Changes to a minibinder against a Helicobacter CheX-like protein

The binder covers a largely helical surface of a chemotaxis phosphatase CheX-like domain-containing protein from an unclassified Helicobacter. Nonpolar side chains run through this surface, with acidic and basic ones among them. All structures and binding effects described here are computed, and none has been measured in a laboratory.

Target sequence, possibly one domain of the protein: MEILQKALLCAIKDTLNVSMIEDKIPLKRAFVSKIRLDSRTFYIATNKALLLKFALDFLNEENPSNDTLIDISKEMANIAIGKAKVLYEESGIVLKLGIPEFIGNKIINNYNKCIGYKSQNMRCSIYEI

Starting binder, 90 residues: MPSKKEKERRKKLAKKISDLRTLMFKLRRILKMFKEGKIDIKKYKKLYEETLKEIESLKLTEKDYEEYRETGKEYRELVKEMDKVLEENQ

Here is the predicted structure of the unmutated complex.
């Protein structure tokens, strides 16, 4: 989980220039995208406020459609777990990064591990399934 | 097992490639926004050139692109397509 934490925080910092702090309460209803790293499965949950910030600051899109927010949710998963992949590969192993899949705007109740982050009204969480 | 110096080199390169992939997503969004009519050719050119400058600041070498051949190919194909858009809309 430490590499995943570093990867998610780095992804948020690099794209939004926002420093987030740990939030002990898992994000409830959020845009959720699934991605695999080899045999491991992760869900990346991001709330609308975070996705709107990404659209505005990184993409220059002031009024993104719901489909754009879904695309950003999938890309946030790709960026976060992609950065985790490169960190894991420092040990010399090669890992296959899967294709992100949007699985809904929902609550995640079944997971092995979860850690969440917040800054103001922006929230995100990473779940390992 | 690679040496400690080789591990440090691979770490730095891996970070640069990760950053490149993120900037490639930004490029694809710029291209999509233009094709959808959400931005005009003037805005497209500005955003494209600014993002290319960010990519250039990563200082990736030809050897680096050879080590990450698939990403390098995807990047060159994306730039080729985006340059073609500029040529067609002059």
């Amino acid at each position: 989980m430490e590499i995943l934490q570093k990867a998610l925080l780095c992804a948020i910092k690099d794209t939004l220039n926002v420093s987030m702090i740990e939030d002990k309460i898992p994000l409830k209803r959020a845009f959720v995208s699934k991605i695999r790293l080899d045999s491991r499965t992760f869900y990346i949950a991001t709330n609308k406020a975070l996705l709107l910030k990404f659209a505005l600051d990184f993409l220059n899109e002031e009024n993104p459609s719901n489909d754009t927010l879904i695309d950003i949710s999938k890309e946030m998963a790709n960026i976060a777990i992609g950065k985790a992949k490169v960190l894991y590969e420092e040990s010399g192993i090669v890992l296959k990064l899967g294709i992100p899949e949007f699985i809904g705007n929902k609550i995640i109740n079944n997971y092995n591990k979860c850690i969440g982050y917040k800054s103001q009204n922006m929230r995100c969480s990473i779940y390992e399934i | 097992m690679p040496s400690k110096k080789e591990k440090e080199r691979r770490k730095k390169l891996a970070k640069k490639i990760s950053d490149l992939r993120t900037l490639m997503f930004k490029l694809r969004r710029i291209l999509k926004m233009f094709k959808e009519g959400k931005i005009d050719i003037k805005k497209y050119k500005k955003l494209y050139e600014e993002t290319l400058k960010e990519i250039e600041s990563l200082k990736l070498t030809e050897k680096d692109y050879e080590e990450y051949r698939e990403t390098g190919k995807e990047y060159r194909e994306l730039v080729k397509e985006m340059d073609k858009v500029l040529e067609e809309n002059q």

The binder lays its first helix across the target, and changes lie in that helix unless placed elsewhere. Each candidate is built on, and compared with, the baseline, meaning the best design so far.

1. T22S/M33D changes binder Thr22, which rests against target Phe58, and Met33, which rests against target Glu61. The candidate is inferior by the score. No reliable pose emerges. Losing threonine's methyl group or bringing an acid near Glu61 could each be costly, but the two cannot be separated.

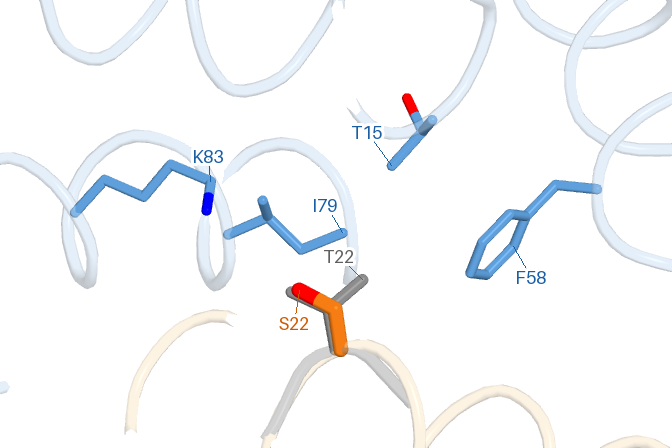
T22S laid onto the earlier design's pose near Phe58 and Ile79, with the old side chain gray, the new one orange and target residues blue. In every panel, a dashed line is a polar contact in that particular model; the text goes by what most predictions agree on, which may be fewer bonds.

2. R29K/L47T alters binder Arg29, which lies against target Leu59 and forms salt bridges with Glu61 and Asp71, and second-helix Leu47, which grazes target Asn60. By the score, the pair is inferior. The binder's placement is uncertain. Lysine keeps the charge but offers fewer hydrogen-bonding directions, which may matter, though L47T could equally be responsible.

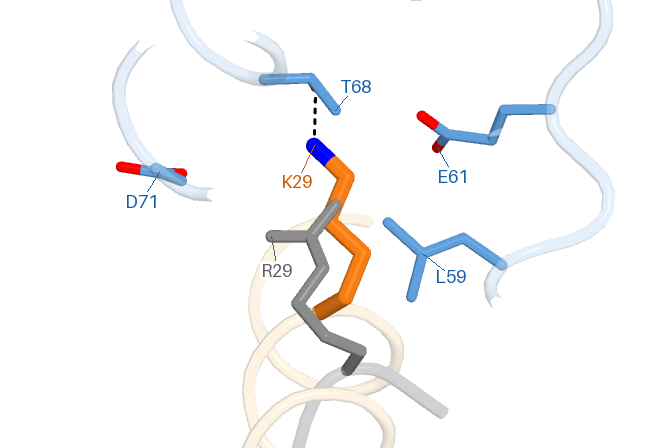
R29K beside target Leu59, Glu61, Thr68 and Asp71.

3. K7L replaces a binder lysine that only brushes target Glu90. The score is essentially unchanged. Leu7 finds no lasting partner, suggesting that this position lies outside the working interface.

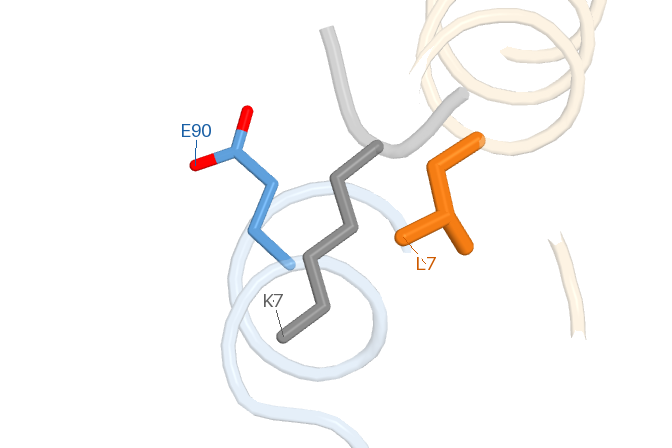
K7L with target Glu90.

4. S18H changes binder Ser18, which hydrogen-bonds to target Lys83 and touches Val86. This candidate is superior by the score and becomes the baseline. His18 fits against target Ile79, Gly82 and Lys83 and hydrogen-bonds to the Ile79 backbone, while binder Lys26 gains a bond to the Phe58 backbone. Glycine leaves room on a helix surface, and the ring probably fills it while supplying a polar nitrogen.

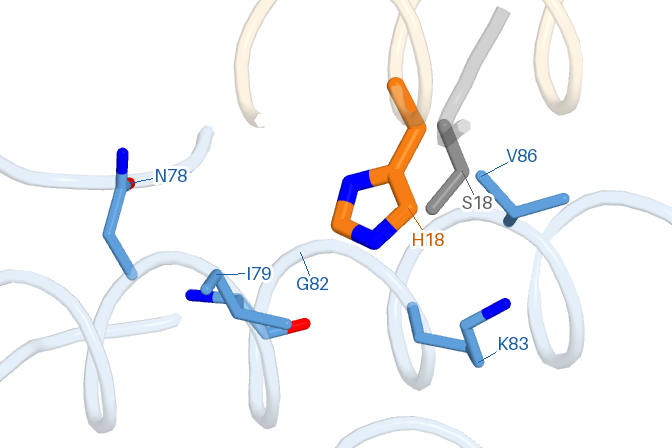
S18H among target Ile79, Gly82, Lys83 and Val86.

5. M33R puts a positive charge in place of the binder methionine lying against target Glu61. The score puts it level with the baseline, which stays. Arg33 keeps that contact and adds hydrogen bonds to the backbone of target Leu59 and Asn60. Such exposed bonds may gain little over the bonds to water they replace.

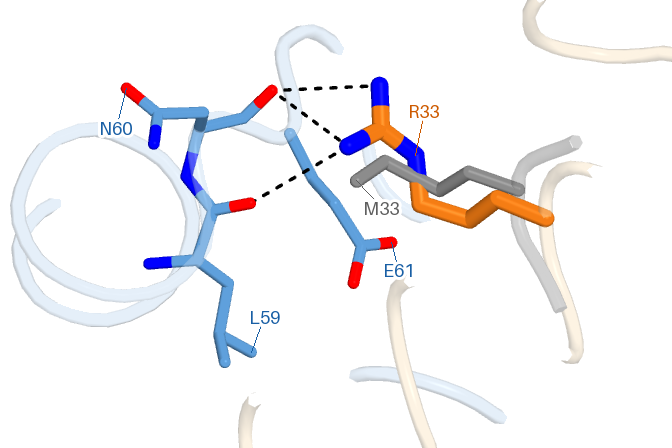
M33R beside target Leu59, Asn60 and Glu61.

6. M33A trims the same methionine, the neighbor of target Glu61, to a methyl group. The result is inferior by the score. Ala33 has no consistent contact with the target, so reaching this loop appears to be worth something.

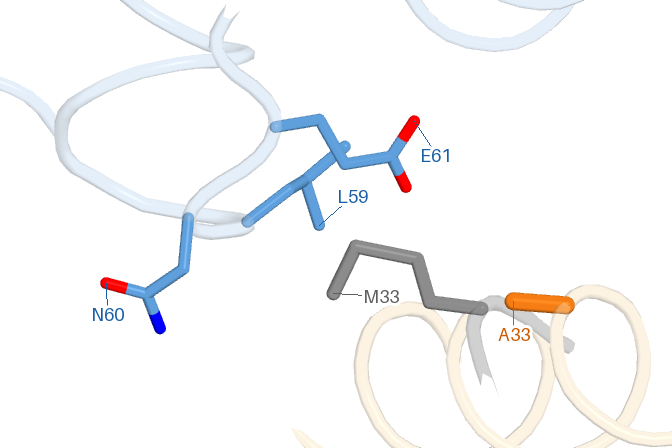
M33A near target Leu59, Asn60 and Glu61.

7. K15R/R29H changes binder Lys15, close to the like charge of target Lys83, and Arg29, which now touches target Leu59 and Thr68, hydrogen-bonds to Thr68 and pairs with Glu61 and Asp71. The candidate is far superior by the score, and both changes are carried forward. Arg15 just skims Val86 and Glu90. His29 stays against Leu59 and Thr68 and hydrogen-bonds to Glu61, giving up the salt bridges. A compact polar ring may suit this spot better than a long flexible cation, although this candidate alone cannot assign the credit.

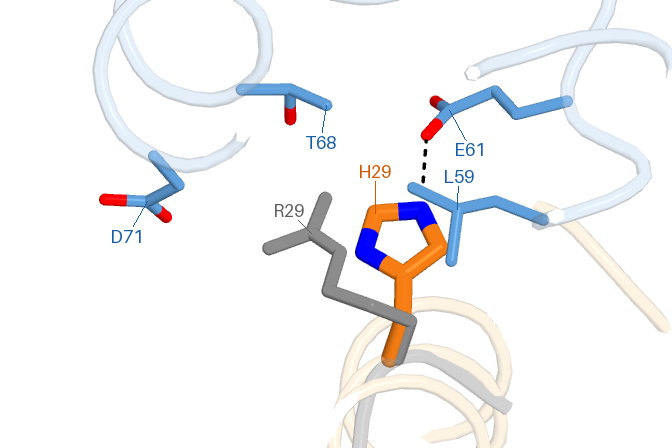
R29H among target Leu59, Glu61, Thr68 and Asp71.

8. D19A/F25L changes binder Asp19, now in faint contact with target Lys83, and Phe25, which sits against target Phe54, Leu59, Asp71, Ile72 and Glu75. The score ranks it far inferior. Ala19 makes no stable contact, Leu25 loses Leu59, and the pose shifts. The binder's N-terminal end picks up target Glu90, Ser91 and Gly92, while His18 and Thr22 lose their contacts with Ile79, and Lys11 leaves Glu90. The missing aromatic ring is a plausible cause, but D19A may contribute.

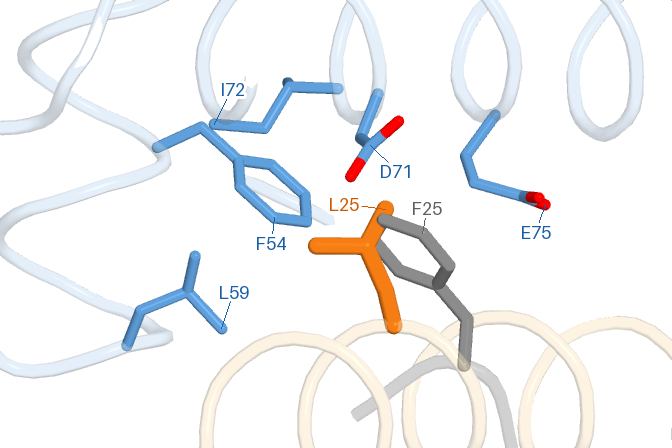
F25L among target Phe54, Leu59, Asp71, Ile72 and Glu75.

9. A14P replaces a binder alanine that touches target Val86. It proves superior by the score and joins the baseline. Pro14 contacts both Val86 and Glu89. Binder His18 also reaches Val86, and Arg15 pairs with target Asp14, while Lys11 loses its salt bridge to Glu90. Proline usually disrupts a helix, but here its ring may add useful packing or adjust the helix's approach.

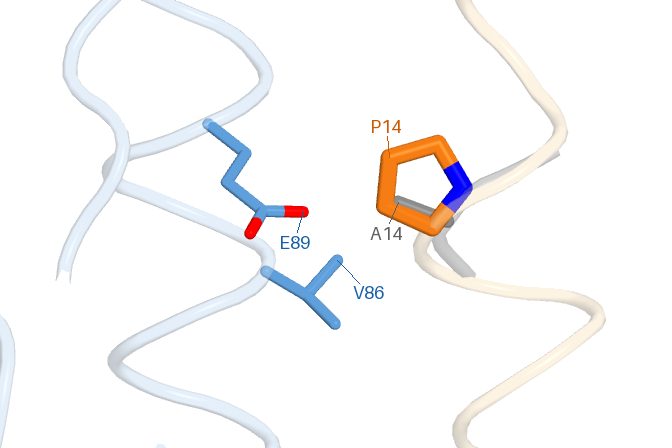
A14P against target Val86 and Glu89.

10. H18N changes the binder histidine that bonds to the target's Ile79 backbone and lies against Ile79, Gly82, Lys83 and Val86. By the score, asparagine is inferior. It touches only Gly82 and loses the hydrogen bond, probably because the smaller amide cannot span the same space.

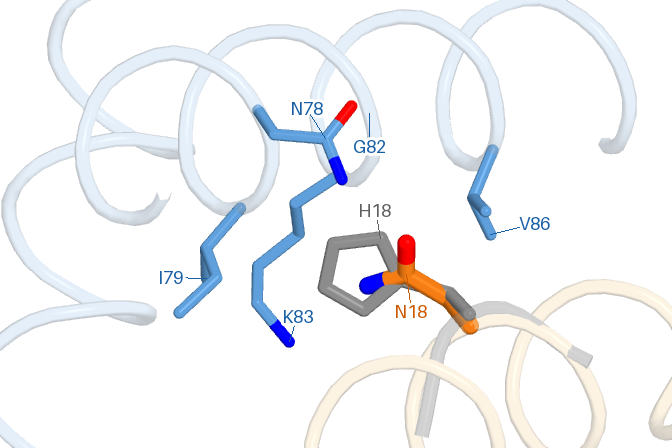
H18N near target Ile79, Gly82, Lys83 and Val86.

11. F25Y adds a hydroxyl to the binder ring that meets target Phe54, Leu59, Asp71, Ile72 and Glu75. The candidate is superior by the score and takes over as baseline. Tyr25 retains Leu59, Asp71 and Glu75 and hydrogen-bonds to Asp71, although the Phe54 and Ile72 contacts go, as does binder Lys32's salt bridge to Asp71. A ring with a polar tip seems well matched to a nonpolar patch edged by acids.

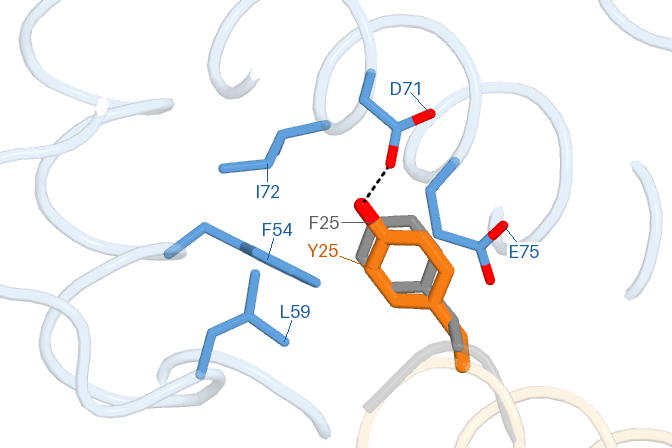
F25Y among target Phe54, Leu59, Asp71, Ile72 and Glu75.

12. M33K places lysine where binder Met33 rests on target Glu61. The score finds it inferior. Lys33 keeps the contact and forms a salt bridge with Glu61, but binder Arg15 loses target Val86 and Leu47 loses Asn60. Those losses may outweigh an exposed ion pair, though the contacts do not clearly explain why arginine was tolerated on an earlier baseline.

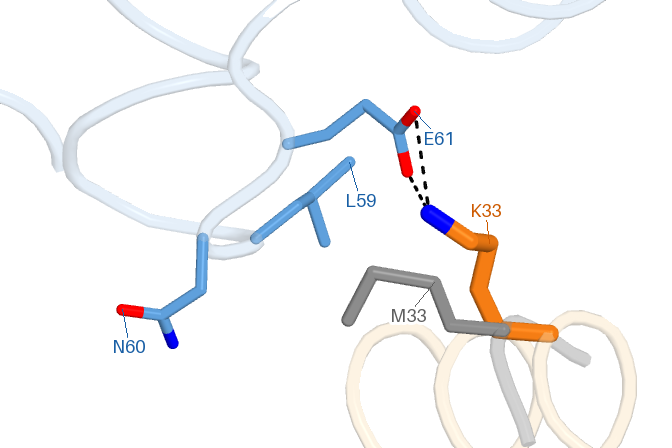
M33K beside target Leu59, Asn60 and Glu61.

13. H18Y/Y68W enlarges binder His18, bonded to the target's Ile79 backbone and nestled over Gly82, and loop residue Tyr68, which grazes target Glu89. This combination is inferior by the score. Tyr18 lies against Gly82, Lys85, Val86 and Leu97, leaving Ile79 and Lys83, and Trp68 has no regular partner. Binder Pro14 also loses Glu89, and Arg15 loses Val86. Tyrosine may be too long for the histidine's niche, but its effect is not isolated.

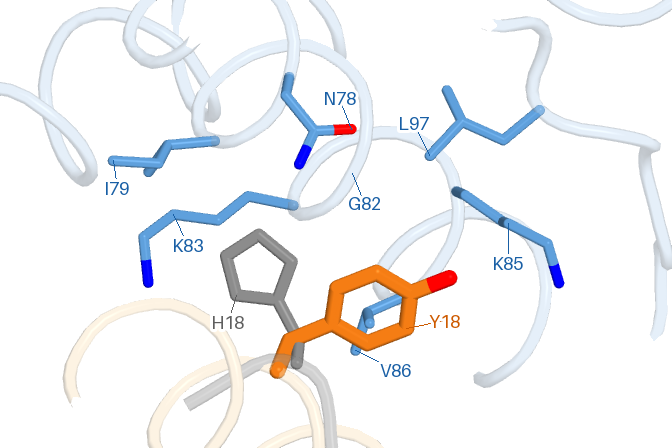
H18Y with target Ile79, Gly82, Lys83, Lys85, Val86 and Leu97.

14. R15K restores the original lysine where binder Arg15 touches target Val86, near the like charge of Lys83. The score hardly moves, and Arg15 stays. Lys15 has the same neighbors. Since this reversal is neutral, R29H probably supplied most of the gain in candidate 7.

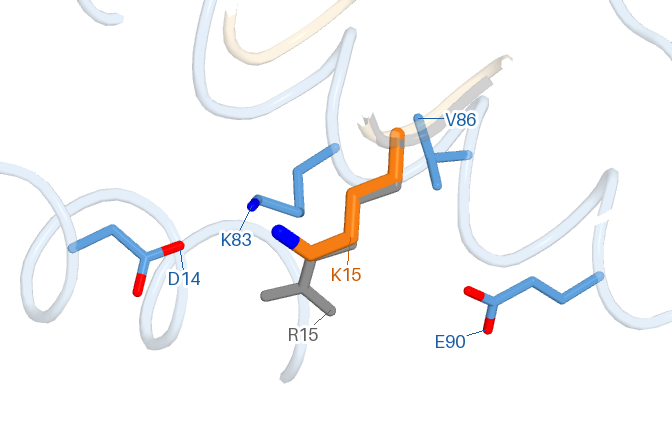
R15K near target Asp14, Lys83, Val86 and Glu90.

15. H29E substitutes an acid for the binder histidine that touches target Leu59 and hydrogen-bonds to Glu61. The candidate is far inferior by the score. Glu29 still touches Leu59 but sits close to both Glu61 and Asp71, and binder Tyr25 loses its hold on Asp71. Charge repulsion is the likely cause. Regained interactions, of binder Lys26 with the Phe58 backbone and Lys32 with Asp71, do not compensate.

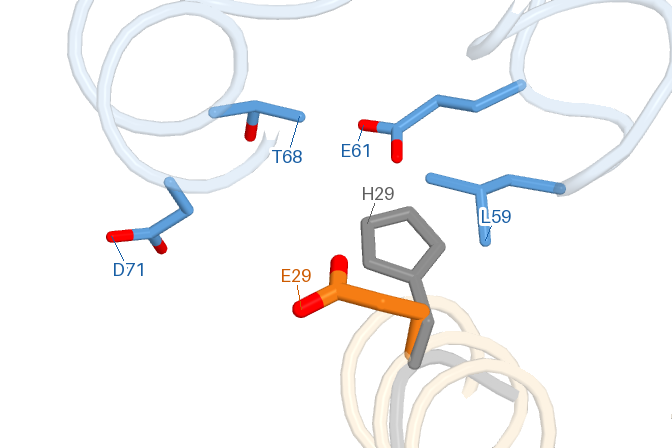
H29E among target Leu59, Glu61, Thr68 and Asp71.

16. K38Y changes a lysine in a binder loop that forms a salt bridge with target Glu61. Tyrosine is inferior here by the score. It makes no persistent contact, so the ion pair appears to be lost with nothing in return.

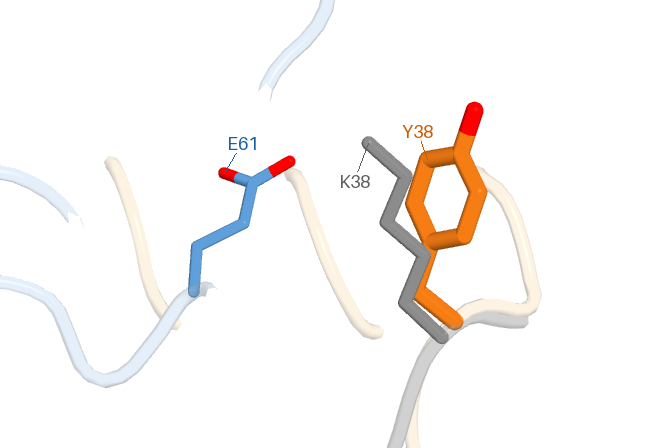
K38Y near target Glu61.

17. Y25L replaces the binder tyrosine that lies against target Leu59, Asp71 and Glu75 and hydrogen-bonds to Asp71. By the score, it is far inferior. The prediction settles on no dependable pose. Leucine lacks both the hydroxyl and the broad flat face, and this single change supports the suspicion that losing the ring harmed candidate 8.

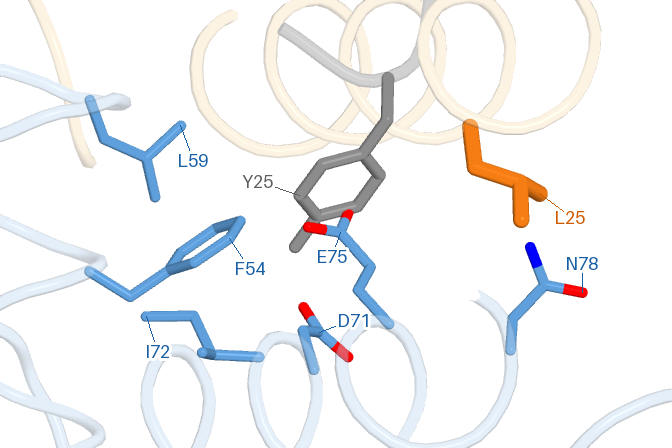
Y25L near target Phe54, Leu59, Asp71, Ile72 and Glu75.

18. R15Q removes the charge from binder Arg15, which sits on target Val86 near Lys83. The score is about even, so the baseline holds. Gln15 keeps Val86 and hydrogen-bonds to Lys83, while binder Asp19 loses its salt bridge to that lysine. One polar interaction may simply replace another.

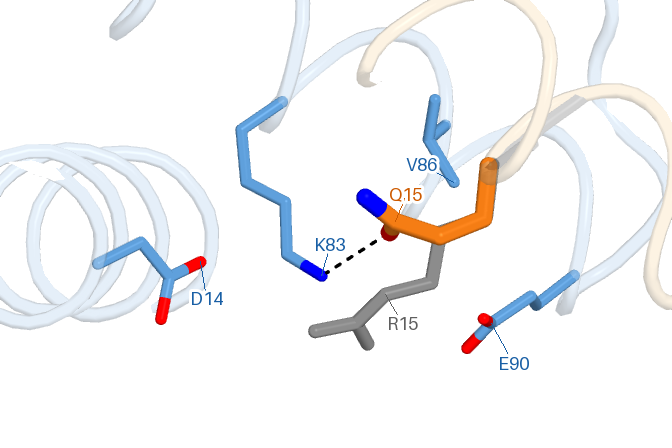
R15Q near target Asp14, Lys83, Val86 and Glu90.

19. H18Q/K32H changes binder His18, with its bond to the target's Ile79 backbone and its packing from Ile79 to Val86, and Lys32, which lightly touches target Thr68. The pair is far inferior by the score. No trustworthy pose is obtained. A flexible amide may stand in poorly for the ring, in keeping with H18N, but K32H cannot be ruled out.

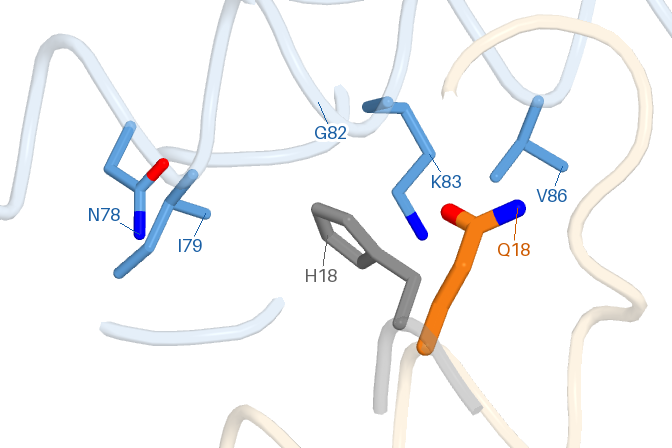
H18Q laid onto the earlier design's pose, near target Ile79, Gly82, Lys83 and Val86.

The best design is candidate 11, carrying A14P/K15R/S18H/F25Y/R29H. It is far superior to the start by the score, and its interface is predicted with confidence.

Final sequence: MPSKKEKERRKKLPRKIHDLRTLMYKLRHILKMFKEGKIDIKKYKKLYEETLKEIESLKLTEKDYEEYRETGKEYRELVKEMDKVLEENQ

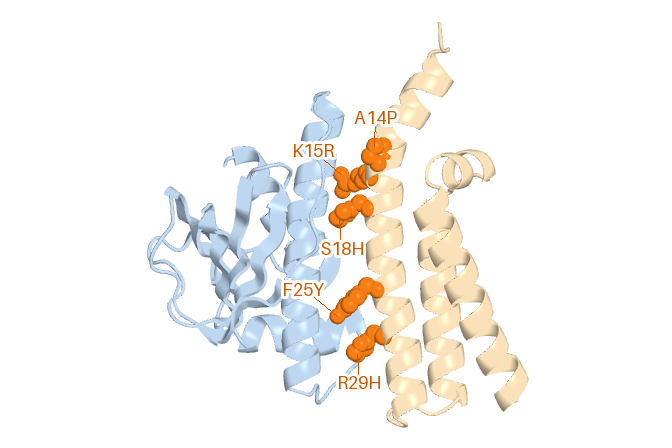
The final complex, with the target pale blue, the binder pale orange and side chains that differ from the start as orange spheres.

The predictions favor an interface carried by three rings on one face of the binder's first helix. Position 18 prefers histidine, which covers target Gly82 and bonds to the Ile79 backbone. Position 25 wants an aromatic ring against Leu59 and Glu75, preferably tyrosine with its hydroxyl on Asp71. Position 29 appears best served by histidine, lying on Leu59 and bonding to Glu61.

Around these, the predictions favor binder Pro14 near target Val86 and Glu89, Lys38 paired with Glu61, and methionine or arginine at 33. Binder Thr22 and Lys26 cover target Phe58, and Asp19 pairs with Lys83, but none was changed alone. Position 15 accepts arginine, lysine or glutamine, and position 7 tolerates leucine.

The predictions disfavor an acid at 29, leucine at 25, serine or asparagine at 18, alanine or lysine at 33, and tyrosine at 38. An added salt bridge or hydrogen bond does not by itself improve predicted binding, and the gains come mainly from rings that combine close packing with a well-placed polar atom.